# Mutating a nanobody against a Thermofilum DUF3194 protein

A glutamate stood out from a helix of the target, a DUF3194 domain-containing protein from Thermofilum, with hydrophobic side chains of the starting nanobody gathered around it. The rest of the site spread along that helix and across a neighboring strand and loop.

Target sequence: MLADLTEKKAEAVLNEAERLVREIVELLESRLGVDSKLEIVAKVEVDLDWPYTLTVETEASSRSYPRRDLEETINKVVDEALERASQRLKAQGLEVLP

Starting nanobody sequence: QVQLQESGGGLVQAGGSLRLSCTVSGRIDDSDGSGWFRQAAGKGREFVAAMLWGVELEYHTDSVKGRFTISKDSAKNTMYLQMNSLKPEDTAVYYCAHKASGILGPHESDVDNWGQGTQVTVSS

Predicted structure:
């Protein structure tokens, strides 16, 4: 039974990590617009030992946006996506640490 | 169904490095996952690391954290495992694993397709 709960927790975290990386890219494309000179890199890495740690690395570049505005948009998108993922994990009964 | 072929195994001294390759034959969908398991003599197969083909998601077990890096070359349908700072405890047969249309879970029962394995031996 404990092994089953641990397996379901790992699966839940990995599913949310996939959703997280997809949401970050989608939100950035929506807010920044998509053109041939906008490059977005969002990567999520998961450490599968308790406590499960998700690390988000996000970069984007554009000739159309000032660097400060771009960084602010990235930070807002990442924060929003992380908050949504945290809420979904909590709704599944997982304790999410700050 | 896809077929998997590993390469890059061998004998290396502790502290050394190896890079394993796994070529996936057939078409890979963005939702597919691939990864590596290993089996030491007398033990069950254990999860090492995995990734998704369509997004930048990578995950690994604690025992290889900071030493092993998984990566991909989608143009070549090839996944890599870069193994650095190798220890004798890393000695095992390394298996490429693939899951169609899903995240490759950390348990061997989640795997749809296996490679035949490649031996990695780390001497002290």
């Amino acid at each position: 039974m404990l092994a089953d709960l641990t397996e379901k927790k790992a699966e839940a975290v990995l599913n949310e990590a996939e959703r997280l990386v997809r949401e970050i890219v989608e939100l950035l494309e929506s807010r920044l617009g998509v053109d041939s000179k906008l490059e977005i890199v969002a990567k999520v890495e998961v450490d599968l030992d308790w406590p499960y740690t998700l690390t988000v690395e996000t970069e984007a570049s554009s000739r159309s946006y000032p660097r400060r505005d771009l960084e602010e948009t990235i930070n807002k998108v990442v924060d929003e996506a992380l908050e949504r993922a945290s809420q979904r994990l909590k709704a599944q009964g997982l304790e999410v640490l700050p | 169904q896809v077929q998997l072929q590993e390469s890059g195994g061998g004998l290396v001294q502790a502290g050394g490095s190896l890079r394993l390759s796994c070529t996936v034959s057939g078409r890979i969908d963005d939702s597919d996952g691939s990864g590596w398991f290993r089996q030491a003599a007398g033990k069950g197969r254990e999860f090492v690391a995995a990734m998704l083909w369509g997004v930048e998601l990578e995950y690994h077990t604690d025992s290889v954290k900071g030493r092993f890096t998984i990566s991909k070359d989608s143009a070549k349908n090839t996944m890599y495992l870069q193994m650095n700072s190798l220890k004798p405890e890393d000695t095992a047969v390394y298996y490429c694993a693939h899951k169609a249309s899903g995240i490759l879970g950390p348990h061997e029962s989640d795997v749809d397709n296996w490679g035949q394995g490649t031996q990695v031996t780390v001497s002290s």

That glutamate was Glu18, with each chain numbered sequentially rather than by an antibody scheme. Binder residues 56 to 60, running from CDR2 into the framework, paired backbone to backbone with target residues 44 to 48, while side chains from CDR2 and CDR3 met the helix. Nothing was measured in the laboratory, and every structure and outcome here is a computed prediction. Each variant was made by mutating the running best, initially the starting nanobody.

Variant 1. Binder Glu58 in CDR2 was mutated to Thr. The glutamate had formed a salt bridge with target Lys43, and its backbone had hydrogen bonded to target Val44 and Val46. The variant ranked higher and became the running best. Thr58 kept the backbone bonds and gave up the Lys43 contact. Threonine favors extended strands, so support for the pairing may have been worth more than the salt bridge.

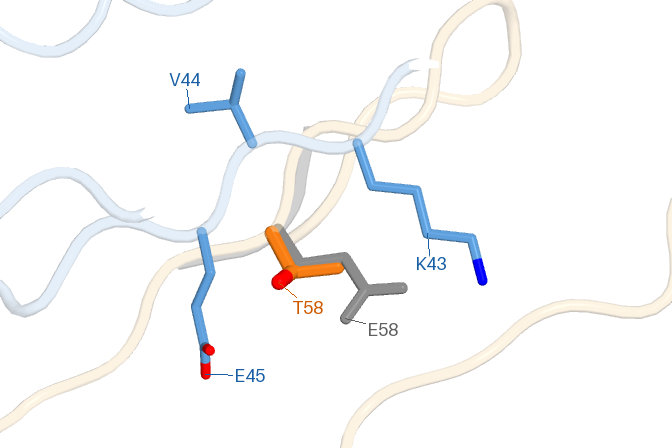
Glu58 to Thr, with the old side chain in gray, the new one in orange, and target Lys43, Val44 and Glu45 in blue. Here and below, any dashes link polar atoms that lie close in one sampled model; only those that persist from model to model count as bonds in the text.

Variant 2. The mutation His107 to Ser shortened a CDR3 side chain that had rested against target Glu7. The ranking was essentially unchanged, and the running best kept histidine. Serine only grazed Glu7, which suggests that this contact contributed little.

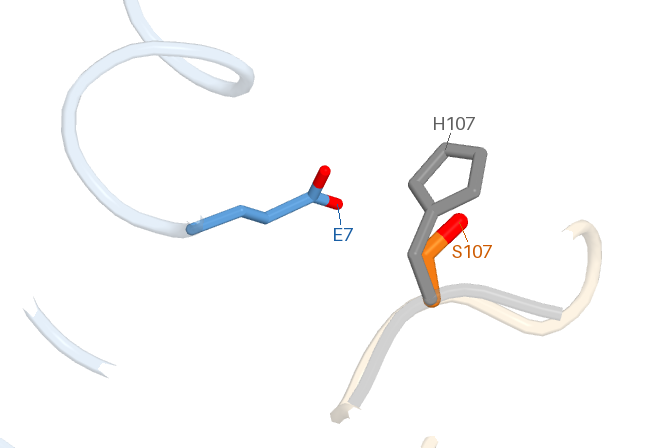
His107 to Ser beside target Glu7.

Variant 3. Binder Val55 in CDR2, which lay against target Val21 and Arg22, was changed to Asp. This variant was expected to be a far weaker binder and was dropped. No reliable bound arrangement emerged. A carboxylate is costly to strip of water, and it probably fitted poorly against the target's hydrophobic Val21 and near its acidic Glu18.

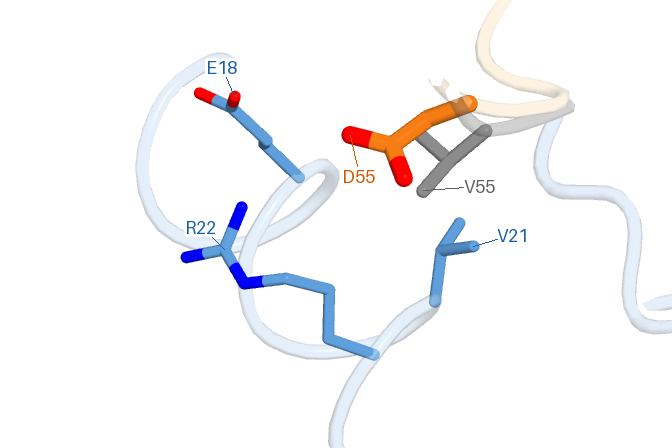
Val55 to Asp with target Glu18, Val21 and Arg22.

Variant 4. Asp110 to Tyr placed an aromatic ring at a CDR3 position that had made no lasting contact with the target. The variant came out about level with the running best and was not kept. The tyrosine hydrogen bonded to target Glu11, but such a bond may gain little when it merely replaces bonds to water.

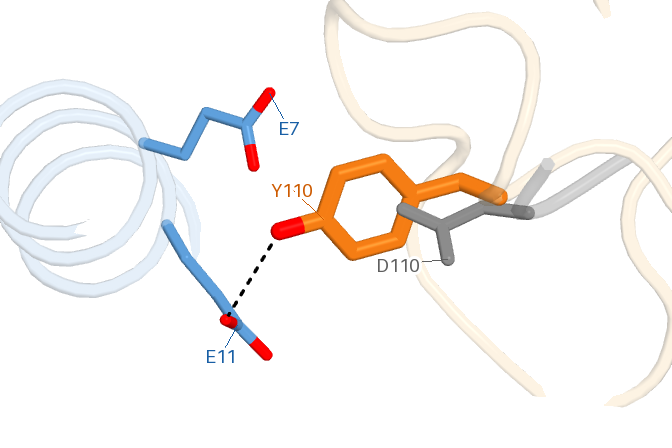
Asp110 to Tyr with target Glu7 and Glu11.

Variant 5. In CDR1, Asp30 to Arg reversed the charge of a residue that lay away from the target. The variant ranked lower and was set aside. Arg30 did not engage the target either, so the contacts offer no explanation.

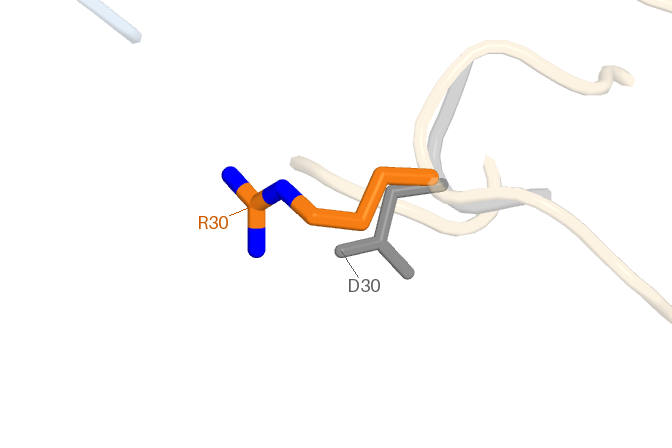
Asp30 to Arg, with no target residue near enough to draw.

Variant 6. Two CDR2 mutations came together, Leu57 to Gly and Thr58 to Asn. The leucine had nestled among target Ala17, Glu18 and Val44, and the threonine's backbone had paired with target Val44 and Val46. The combination was computed to be highly unfavorable and was discarded. The binder could not be placed with confidence. Losing a hydrophobic side chain between helix and strand is a plausible cause, although neither mutation was tested alone.

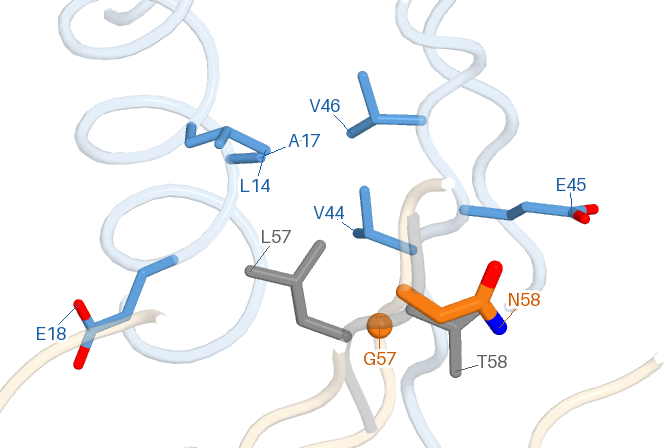
Leu57 to Gly and Thr58 to Asn, laid onto the earlier design's pose, with target Ala17, Glu18, Val44 and Val46.

Variant 7. Binder Thr58, which held target Val44 and Val46 through its backbone, was mutated to Phe. The two designs ranked about equally, so threonine stayed. Phe58 preserved the backbone bonds and leaned on target Lys43. Binder Thr61 gained a hydrogen bond to target Asp49, while binder His60 stopped packing against target Glu45. The position seemed to accept uncharged, strand-friendly residues of quite different sizes.

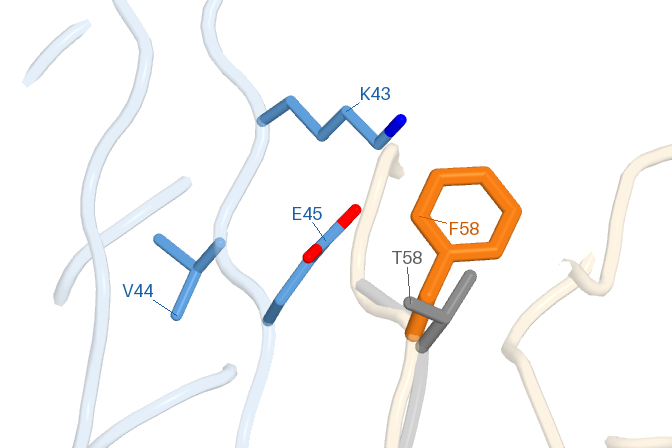
Thr58 to Phe with target Lys43, Val44 and Glu45.

Variant 8. Thr58 to Arg put a positive charge on the same backbone-paired position. It came out behind in the prediction, and threonine again stayed. Arg58 kept the pairing and formed a salt bridge with target Glu45, but binder His60 lost its packing against target Asp47. Both glutamate and arginine had now made salt bridges here and ranked below threonine, suggesting that long charged side chains cost more than they returned.

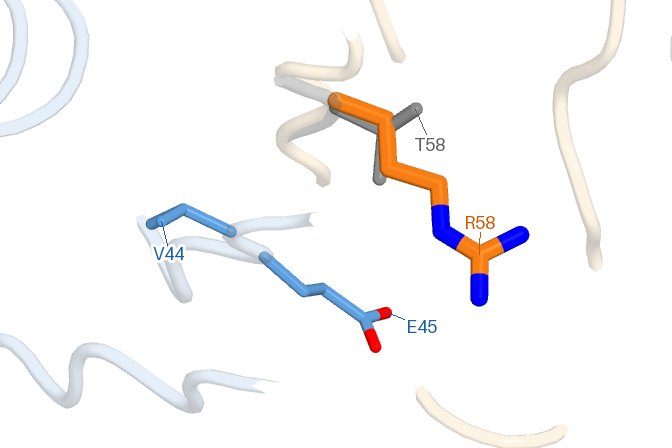
Thr58 to Arg with target Val44 and Glu45.

Variant 9. Leu52 to Gln and Tyr59 to Gln were combined in CDR2. The leucine had touched target Glu18, and the tyrosine had covered target Leu14, Val46 and Leu48. The variant ranked far lower and was rejected. It yielded no dependable model of the complex. Glutamine would probably cover that hydrophobic patch less well than an aromatic ring, though the effects of the two mutations could not be separated.

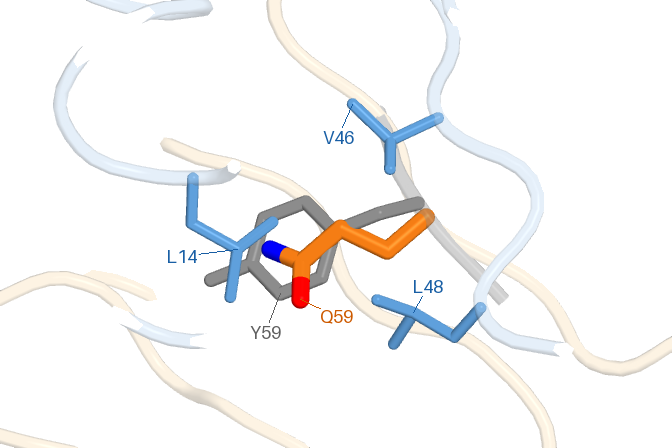
Tyr59 to Gln with target Leu14, Val46 and Leu48.

Variant 10. Val55 to Leu was paired with Tyr59 to Glu. The valine had sat against target Val21 and Arg22, and the tyrosine against target Leu14, Val46 and Leu48. Much weaker binding was predicted, and the running best stood. Again the binder found no convincing position. A charge facing the hydrophobic patch was a likely cause, but this variant alone could not establish that.

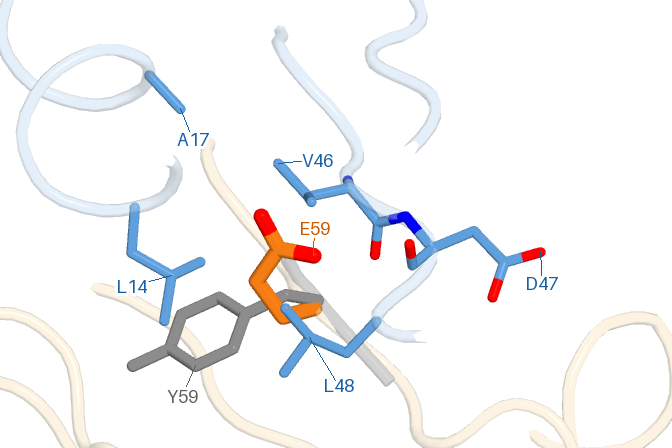
Tyr59 to Glu, laid onto the earlier design's pose, with target Leu14, Val46 and Leu48.

Variant 11. Val55 to Leu was then made alone, enlarging the side chain that met target Val21 and Arg22. It ranked worse and was not adopted. Leucine kept those contacts and reached target Glu18, but binder Ile103 lost touch with target Asn15, and binder Asp110 came near the like charge of target Glu11. The extra bulk may have shifted the binder along the helix. The loss was smaller than in variant 10, implying that Tyr59 to Glu had added harm there.

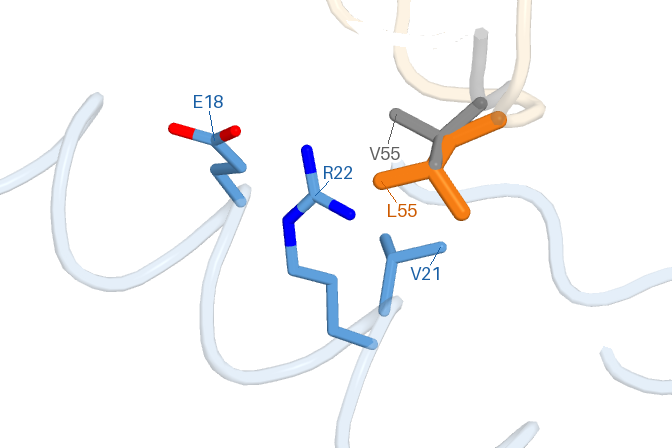
Val55 to Leu with target Glu18, Val21 and Arg22.

Variant 12. Binder Leu52 in CDR2, which rested on target Glu18, was mutated to Arg. The variant came out ahead in the prediction and became the running best. Arg52 formed a salt bridge with Glu18, which now packed against binder Val55 in place of binder Ile103. The acidic group was probably better served by a positive partner than by a hydrocarbon.

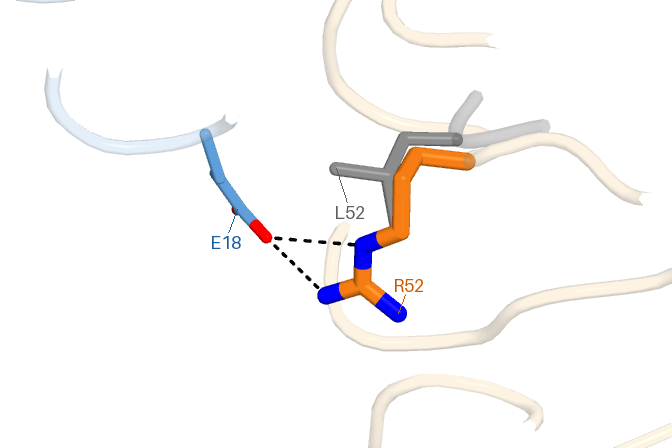
Leu52 to Arg beside target Glu18.

Variant 13. Glu56 to Gly in CDR2 was combined with His107 to Ser in CDR3. The glutamate had lain against target Lys43 and bonded through its backbone to target Val44, while the histidine by now only brushed target Glu7. This variant was expected to be a stronger binder, and both mutations entered the running best. Gly56 kept the backbone bond, and Ser107 scarcely reached Glu7. Binder Ile103 regained target Glu18 and binder Asp62 no longer sat close to the charge of target Asp49, though binder Arg52 neared the like charge of target Arg22. Since Ser107 alone had been neutral in an earlier design, glycine was the likelier contributor, perhaps by easing the turn into the strand.

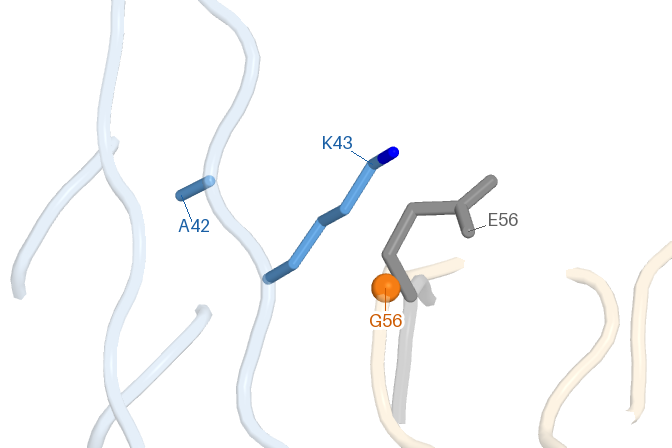
Glu56 to Gly with target Ala42 and Lys43.

Variant 14. Asp110 to Tyr was repeated on the new running best, where the aspartate still had no stable target contact. The mutation was computed to be unfavorable and was left out. Tyr110 found no partner this time, and the like charges of binder Asp62 and target Asp49 drew close again. The local contacts do not explain the loss, but a mutation that was neutral in one design evidently need not be neutral in another.

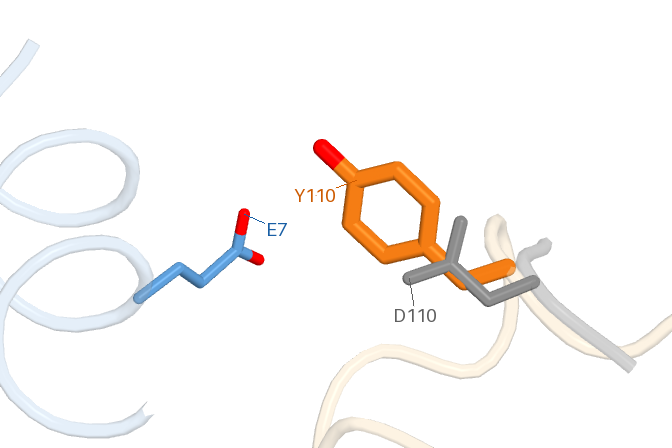
Asp110 to Tyr with target Glu7.

Variant 15. Ala100 to Ser added a hydroxyl at a CDR3 position without a regular partner on the target. The ranking hardly moved, and alanine was retained. Serine also stayed off the target, consistent with a small change outside the interface.

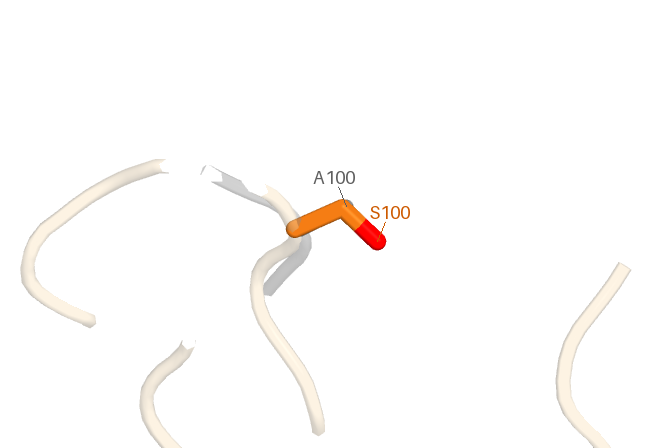
Ala100 to Ser, with no target residue close enough to show.

Variant 16. Next door in CDR3, Ser101 to Gly removed a side chain that had no persistent target contact. The prediction was much the same, leaving the running best in place. Glycine gained no contact, and any added flexibility seemed to matter little.

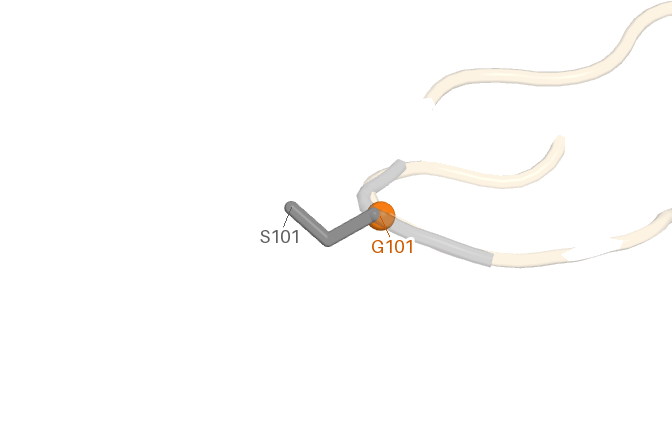
Ser101 to Gly, with no target residue within drawing range.

Variant 17. Gly33 to Ser in CDR1 accompanied Asp110 to Tyr in CDR3. Neither original residue had consistently touched the target. The variant ranked lower and was dropped. Ser33 made no steady contact, and Tyr110 only skimmed target Glu11. Binder Arg52 and Ile103 lost packing against target Glu18, binder His60 lost a hydrogen bond to the backbone of target Val46, and binder Asp62 approached target Asp49. Tyr110 had been unfavorable by itself in this background, so Ser33 was not necessarily responsible.

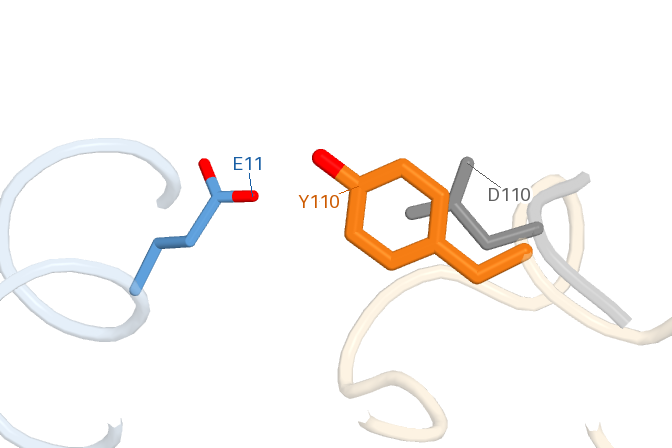
Asp110 to Tyr with target Glu11.

Variant 18. Ile103 to Arg and Asp110 to Tyr were made together in CDR3. The isoleucine had lain across target Leu14, Asn15 and Glu18, whereas the aspartate had no steady partner. The pair came out behind in the prediction and was not kept. Arg103 formed salt bridges with target Glu11 and Glu18, hydrogen bonded to Asn15 and still touched Leu14, while Tyr110 stayed clear. However, binder Arg52 lost packing against target Glu18, binder Pro106 left target Leu48, and binder Asp62 again neared target Asp49. The new bonds apparently did not offset the costs, though the presence of Tyr110 left arginine's own effect uncertain.

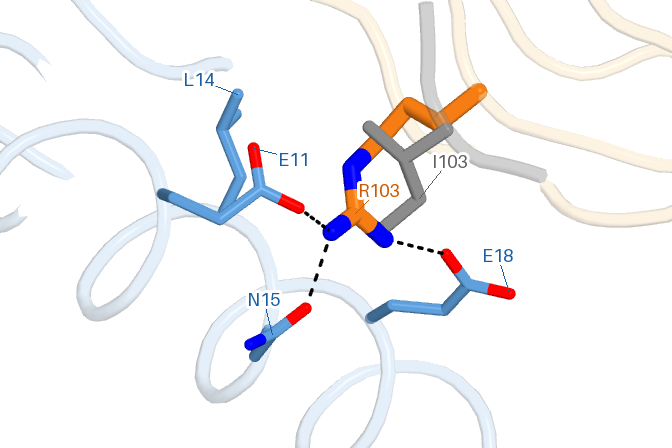
Ile103 to Arg with target Glu11, Leu14, Asn15 and Glu18.

The overall best was variant 13, carrying Leu52 to Arg, Glu56 to Gly, Glu58 to Thr and His107 to Ser. It ranked far higher than the starting nanobody, and its interface was predicted with moderate confidence.

Final nanobody sequence: QVQLQESGGGLVQAGGSLRLSCTVSGRIDDSDGSGWFRQAAGKGREFVAAMRWGVGLTYHTDSVKGRFTISKDSAKNTMYLQMNSLKPEDTAVYYCAHKASGILGPSESDVDNWGQGTQVTVSS

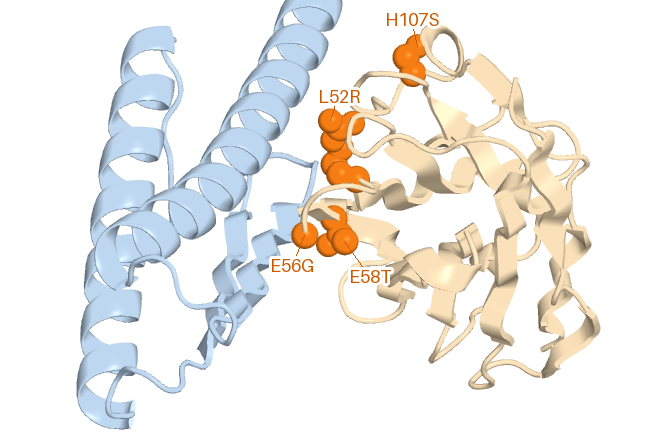
The whole final complex, with the target in pale blue, the binder in pale orange and the mutated side chains as orange spheres.

Against this target, the predictions favor a binder whose residues 56 to 60 pair with the backbone of target Val44, Val46 and Leu48. Binder position 58 does best with an uncharged strand former such as Thr or Phe, and position 56 probably benefits from Gly. Hydrophobic side chains appear to anchor this segment, with binder Leu57 between the target's helix and strand and binder Tyr59 over target Leu14, Val46 and Leu48, although both were changed only in double mutants.

Along the helix, the predictions favor a compact hydrophobic Val at binder position 55 and a positive Arg at 52, facing target Glu18. Binder Ile103 completes that surface, while the untested framework residues Phe47, His60, Asp62 and Lys65 meet the target's strand and loop. Changes to avoid include Asp or Leu at 55, Glu or Arg at 58, Arg at 30 and, in the final background, Tyr at 110. Removing the side chain at 57 or putting Gln or Glu at 59 is probably harmful too. Although the site is acidic, added positive charge was favored only at binder position 52, where it met target Glu18.